# A minibinder for a PTS EIIA type-2 domain

The target is a PTS EIIA type-2 domain-containing protein from a Planctomycetota bacterium.

Target sequence: MTWWKHFKPSACNHRLQAESKDHALELIIENMTKAKVLVPELSESANKALLAREELATTGVGRGVAIPHVKLAGLSSVACSIVVLDEPLDWAAVDGDPVDIVITILRPDSFTDDFDPDQHIKMMQWVAGLAREGDFCSFARRVDKKSTLVDLLKEHAHV

Starting binder: MSKLDPYFKALFFALYDDDELDDDTIVEILLKANGVPPTEENRKALYKMVKEWKEEFNRRKKQ

The two are predicted to dock like this:
């Protein structure tokens, strides 16, 4: 299992300052674009899709974690980011707690050479498991650089 | 009908991506994510709930 490899350090942030959920999502997409895990032509549609998804139901799964995720037309492989917010934000999460860990997942909307929907189910199971791991969440909040944050994902590859 | 933790429903809505997963796959994801044994009884109970939750989610999309 190598799902952690989708999280490039340059697309992640161990300390993001944002004023709201919507602002955090905009900054996350902007950074993923600058990191070249998301092409600029898809940035606006990615942001719109994430905002629309939050309107349907919160992606705040509890314990301070949100997992914004969407299918995105034009994407050929999964694009991922993990971000730790400097200040927890209201996300209307399922347990009522504010969110400070945001794991963003953009997936292709169909099978590609680099994407298999059946395999993606296992990735989503892994990410949901991370959100429930107290050790992972505790250590993620304390890291001081983005490469350490990705190393932490690698250490929890089998959750 | 067993009343599974309300957290299952909220977690379903937080994680559901509505158009390529069959009910059996969704049920397995929810059981594993919550550490619930994948017994036939637990699958049947959750399968019925997932059908109801999918209908509710789809109603939200159409509003």
């Amino acid at each position: 299992m190598t799902w952690w490899k989708h999280f490039k350090p340059s697309a992640c942030n161990h300390r993001l300052q944002a004023e709201s959920k919507d602002h955090a999502l905009e900054l996350i997409i902007e950074n993923m674009t600058k990191a070249k895990v998301l092409v600029p032509e898809l940035s606006e549609s990615a942001n719109k899709a994430l905002l629309a998804r939050e309107e349907l139901a919160t992606t705040g799964v509890g314990r301070g974690v949100a997992i914004p995720h969407v299918k995105l037309a034009g994407l050929s492989s999964v694009a991922c980011s993990i971000v730790v917010l400097d200040e927890p934000l209201d996300w209307a999460a399922v347990d009522g707690d504010p969110v400070d860990i945001v794991i963003t997942i953009l997936r292709p909307d169909s099978f590609t050479d680099d994407f298999d929907p059946d395999q993606h189910i296992k990735m989503m199971q892994w990410v949901a498991g991370l959100a429930r791991e107290g050790d992972f969440c505790s250590f993620a909040r304390r890291v001081d650089k983005k490469s350490t944050l990705v190393d932490l994902l690698k250490e929890h590859a089998h959750v | 009908m067993s009343k599974l933790d309300p957290y299952f429903k909220a977690l379903f809505f937080a994680l559901y991506d509505d158009d390529e997963l069959d009910d059996d796959t969704i049920v397995e994801i929810l059981l594993k994510a919550n550490g619930v044994p994948p017994t036939e009884e637990n699958r049947k109970a959750l399968y019925k709930m997932v059908k109801e939750w999918k209908e509710e989610f789809n109603r939200r999309k159409k509003q």

All structures and outcomes here come from computational predictions of the binding interface, not from measurements.

## Contacts across the three helices

Y7F, in the binder's first helix, lowers predicted affinity. The tyrosine lies against the target's V94 and R132, hydrogen bonding to R132 and the V61 backbone. Phenylalanine lacks the hydroxyl, which may matter here, but this variant cannot be placed reliably enough to read its contacts.

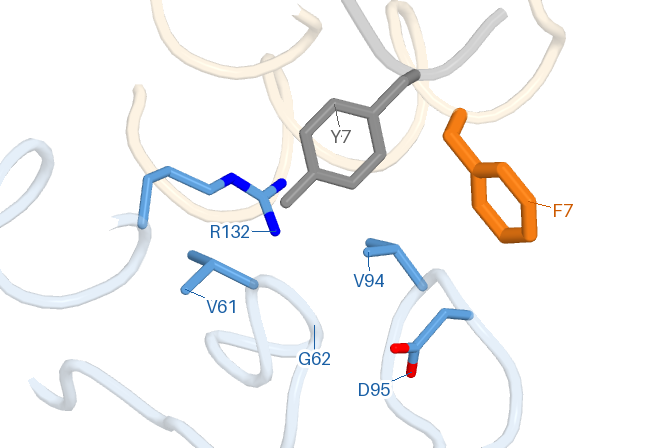
Y7F near target V61, V94 and R132, with the old side chain gray, the new one orange and target residues blue. These views use one predicted model apiece and draw its polar contacts as dashes; some don't hold up in repeat predictions, and the text doesn't count them.

With T25E, in helix 2, predicted binding is unchanged. Threonine rests against the target's I121, whereas glutamate, a poor partner for a hydrocarbon side chain, only grazes it. That contact seems dispensable.

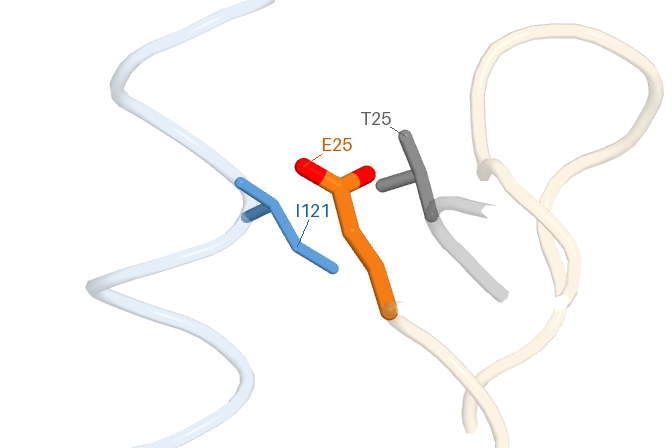
T25E beside target I121.

F57Y, in helix 3, also leaves predicted affinity level. Phenylalanine touches the target's R53 and L56, while tyrosine keeps only L56 and finds no hydrogen bond for its hydroxyl.

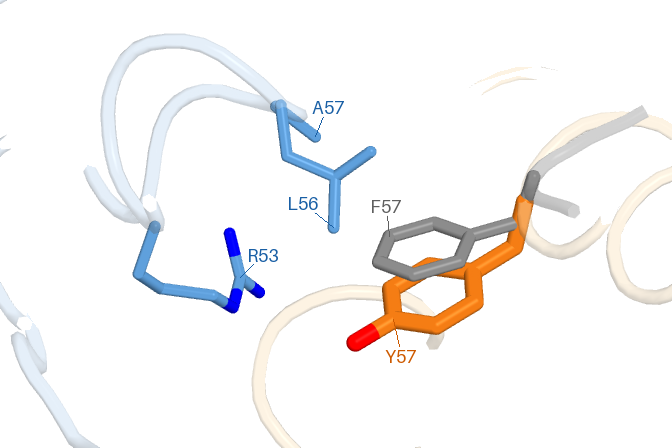
F57Y with target R53, L56 and A57.

For Y16H + A33I, predicted binding holds steady. Both original residues are marginal to the interface. H16, in the loop after helix 1, makes a backbone hydrogen bond to the target's R53, and I33, in helix 2, meets target A128 and R132. The extra contact brings no net benefit, so the starting design remains the running best.

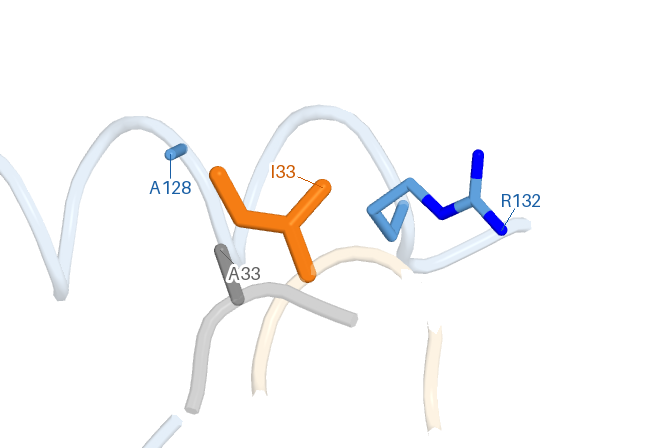
A33I beside target A128 and R132.

Predicted affinity rises with I29F + G35K, and this variant becomes the running best. In helix 2, isoleucine lies against the target's Q125, and the broader phenyl ring reaches A128 as well. Loop position 35 has no lasting contact as either residue, while the binder trades an E20 salt bridge to target K71 for one from D18 to target R107. Better coverage by F29 is a plausible explanation, but the replacements are not tested apart.

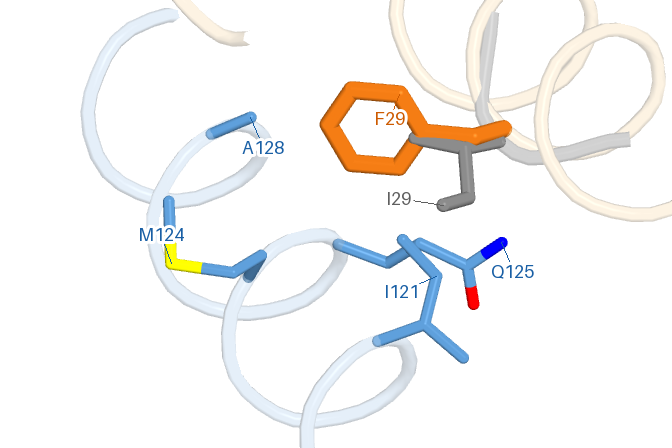
I29F with target I121, M124, Q125 and A128.

## The periphery and helix 3

P38D + E52I makes no difference to predicted binding. Neither position, one in a loop and one in helix 3, holds onto the target before or after. A salt bridge appears between binder D17 and target R53, without evident benefit.

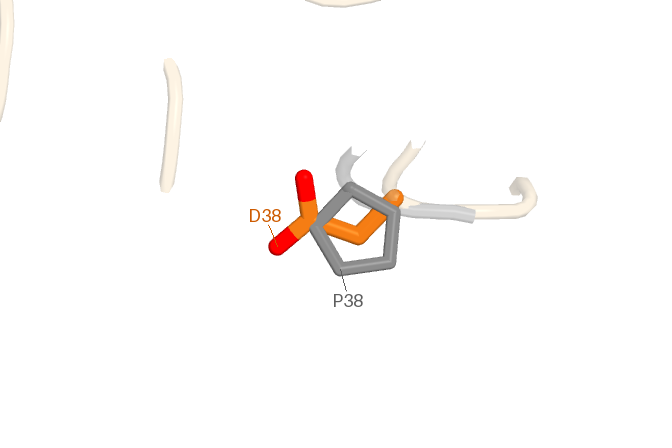
P38D, with no target residue near enough to draw.

R60Y reduces predicted binding. This helix 3 arginine lies along the target's L56 and hydrogen bonds to its backbone. A rigid ring probably cannot reproduce that flexible reach, though the variant's placement is too uncertain to confirm it.

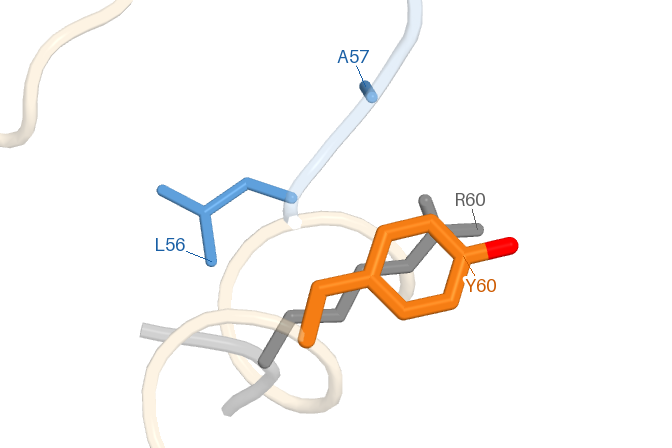
R60Y near target L56 and A57.

## Helix 1, its loop and the neighboring helices

With L15H + F57M, predicted affinity falls. L15, at the end of helix 1, touches the target's V61 and bonds to H69 through its backbone, whereas histidine sits against target M124. M57 keeps target L56 but loses R53, and binder Y7 loses its hydrogen bond to target R132. Since F57Y gives up R53 harmlessly, I suspect the polar histidine among nonpolar neighbors, but cannot separate the two effects.

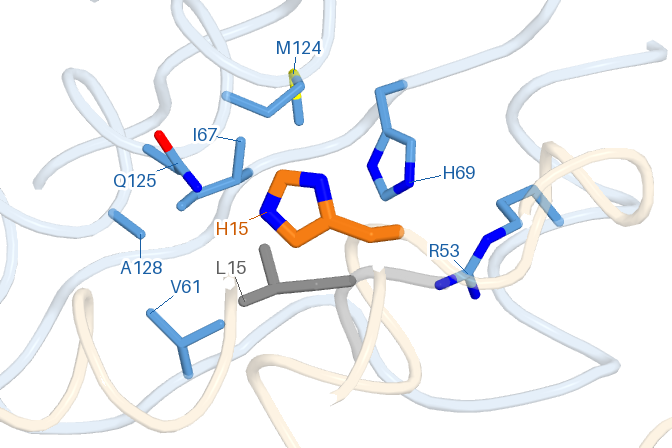
L15H with target V61, H69 and M124 among its neighbors.

Predicted binding is unchanged by D17E + E28L. The longer acid at loop position 17 stays against the target's H69 and adds a salt bridge to R107 and a hydrogen bond to H120. However, binder D18 lets go of target R107 and K71, so this looks like an exchange between neighboring acids. Position 28, in helix 2, makes no stable contact either way.

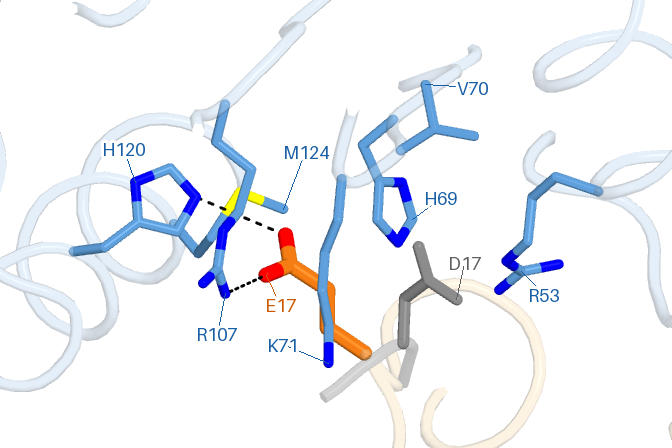
D17E with target H69, K71, R107 and H120.

A10G gives a large rise in predicted affinity and becomes the running best. The helix 1 alanine presses against the target's V94, while glycine only skims V94 and V61, and the binder shifts. Binder P6 now meets V94, and Y7 leaves it for target R63 and a hydrogen bond to D95, giving up a hydrogen bond to R132. Glycine usually costs helix stability, but here removing a methyl group seems to let the helix seat more favorably.

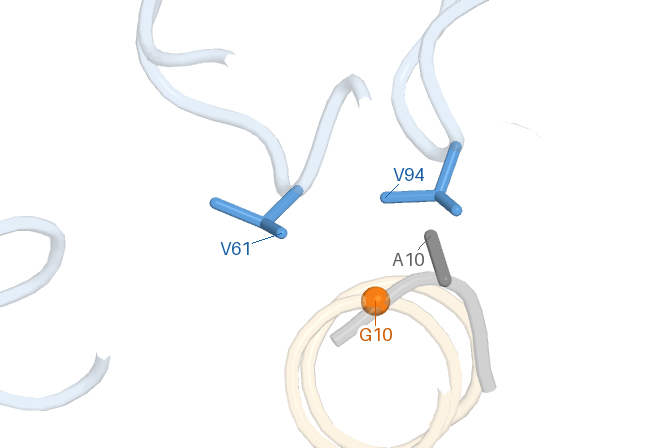
A10G near target V61 and V94, with the old binder laid onto the new pose.

Predicted binding is sharply reduced by F29Y + K61Y. Y29 retains the target's A128 but loses Q125, while binder position 61, in helix 3, touches target L56 as either residue. In helix 1, Y7 loses target R63 and L11 loses A128. The added hydroxyl at 29 may disturb the fit, although K61Y could contribute.

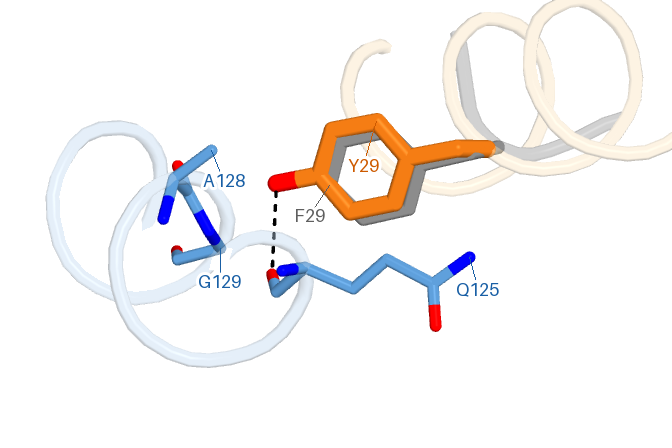
F29Y beside target Q125, A128 and G129.

P6L improves predicted binding and is carried into the running best. Both residues contact the target's V94 from the start of helix 1, but leucine offers a longer, more adaptable nonpolar side chain. Binder A14 gains target I67, and F29 gains M124 and a backbone hydrogen bond to Q125, although Y7 loses its bond to D95. The benefit may therefore come from resettling the wider interface.

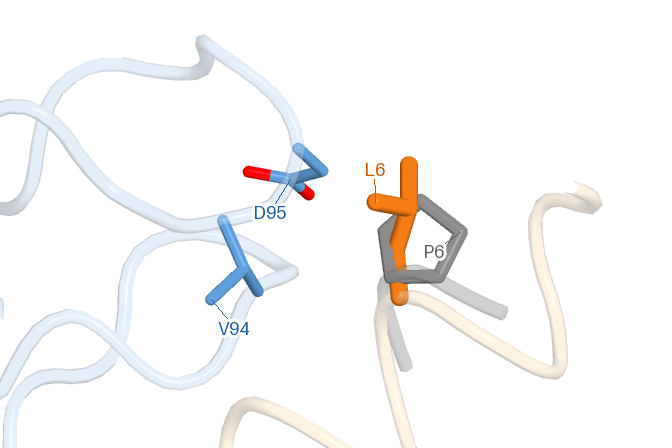
P6L with target V94 and D95.

Y7F, now in the shifted pose, lowers predicted affinity again. Tyrosine lies against the target's G62, R63, D95 and R132, with a backbone hydrogen bond to R132. Phenylalanine keeps contact with R132 but moves to the nonpolar V61 and A131, and binder N34 loses its hydrogen bond to R132. A wholly nonpolar ring appears to settle in a less useful place.

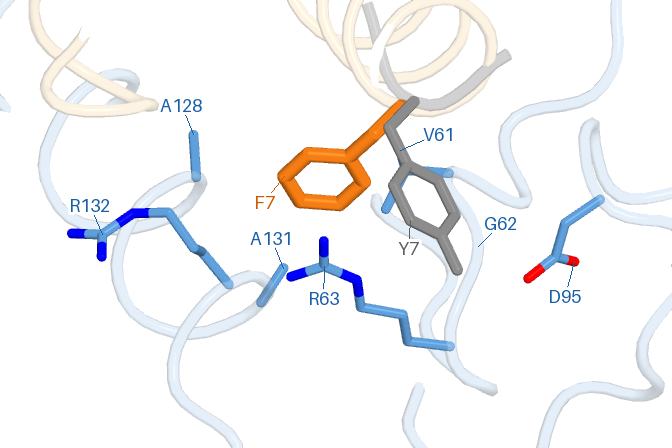
Y7F with target V61, G62, R63, D95, A131 and R132.

L6I + A14Y leaves predicted affinity about where it is. I6 keeps the target's V94 and adds D95. In helix 1, A14 touches target I67 and bonds to H69 through its backbone, while tyrosine spreads over I67, H69, M124 and A128 and hydrogen bonds to the M124 backbone. There is apparently room for a ring, but the pair gains nothing overall.

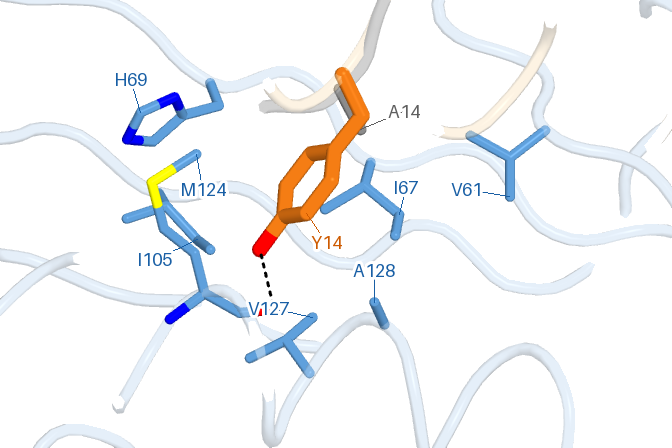
A14Y with target I67, H69, M124 and A128.

With A14P + F29W, predicted affinity falls steeply. P14 leaves the target's I67 for T58, T59 and V61. W29 keeps target Q125 and A128 but loses I121, M124 and the backbone bond to Q125, and binder L15 also loses M124. Proline may distort helix 1 and tryptophan may be too bulky, so either could be responsible.

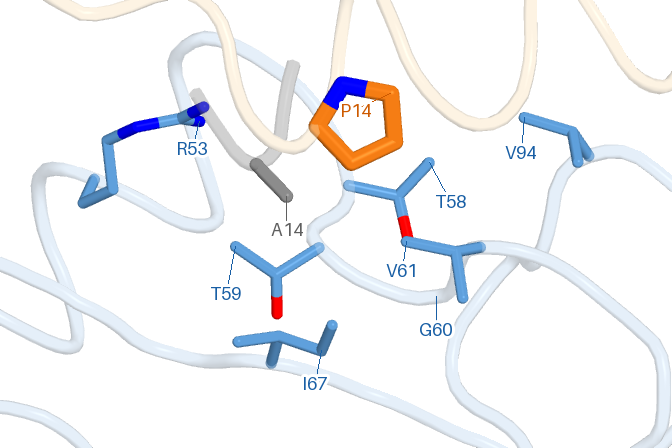
A14P with target R53, T58, T59, V61 and I67.

For L6R + Y7L, predicted binding is essentially unchanged. R6 still touches the target's V94, presumably through its aliphatic stem. L7 loses target G62 and D95 but keeps R63, R132 and the backbone bond to R132, all of which stay engaged without a hydroxyl. Tyrosine is thus not indispensable, at least alongside R6.

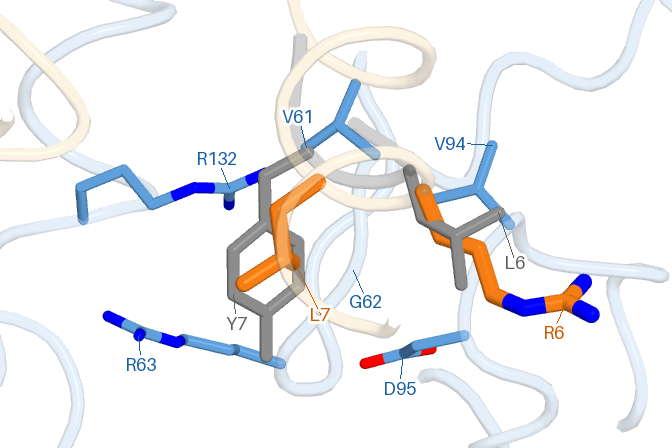
L6R + Y7L with target R63, V94, D95 and R132.

## What the target wants

The best design overall is P6L + A10G + I29F + G35K, with a confidently modelled interface and predicted binding far better than the start.

Final binder: MSKLDLYFKGLFFALYDDDELDDDTIVEFLLKANKVPPTEENRKALYKMVKEWKEEFNRRKKQ

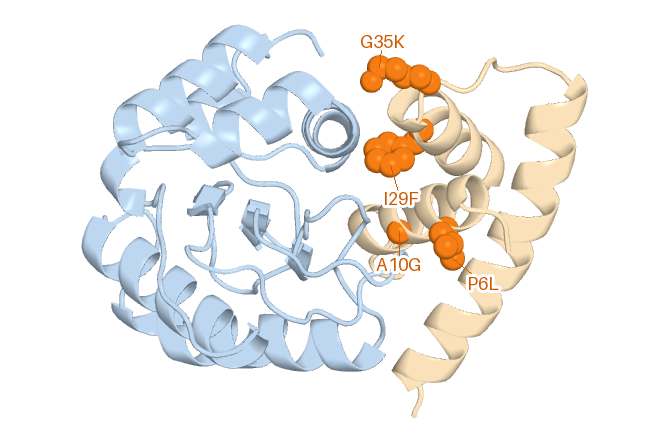
The final complex, target pale blue and binder pale orange, with side chains that differ from the start as orange spheres.

The predictions favor a helix 1 that sits close to the target's V61 and V94, with glycine at binder position 10 and a longer side chain such as leucine at 6. Position 7 does best when it reaches target R63 and R132, as tyrosine and leucine do, and phenylalanine is disfavored. Binder L11, L15 and F29 cover the target helix bearing I121, M124, Q125 and A128, so nonpolar side chains of about these sizes are the favored choice.

Around that core, the modelled design sets binder D18 and D19 against target K71 and R107, and K35 ultimately pairs with target E133. Helix 3 holds target L56, with arginine preferred to tyrosine at binder position 60.

The predictions also argue against tyrosine or tryptophan at binder position 29, proline at 14, histidine at 15 and tyrosine at 61, though each is seen only with a second replacement. Added contacts alone often leave predicted affinity unchanged, and the largest gain comes from removing a side chain.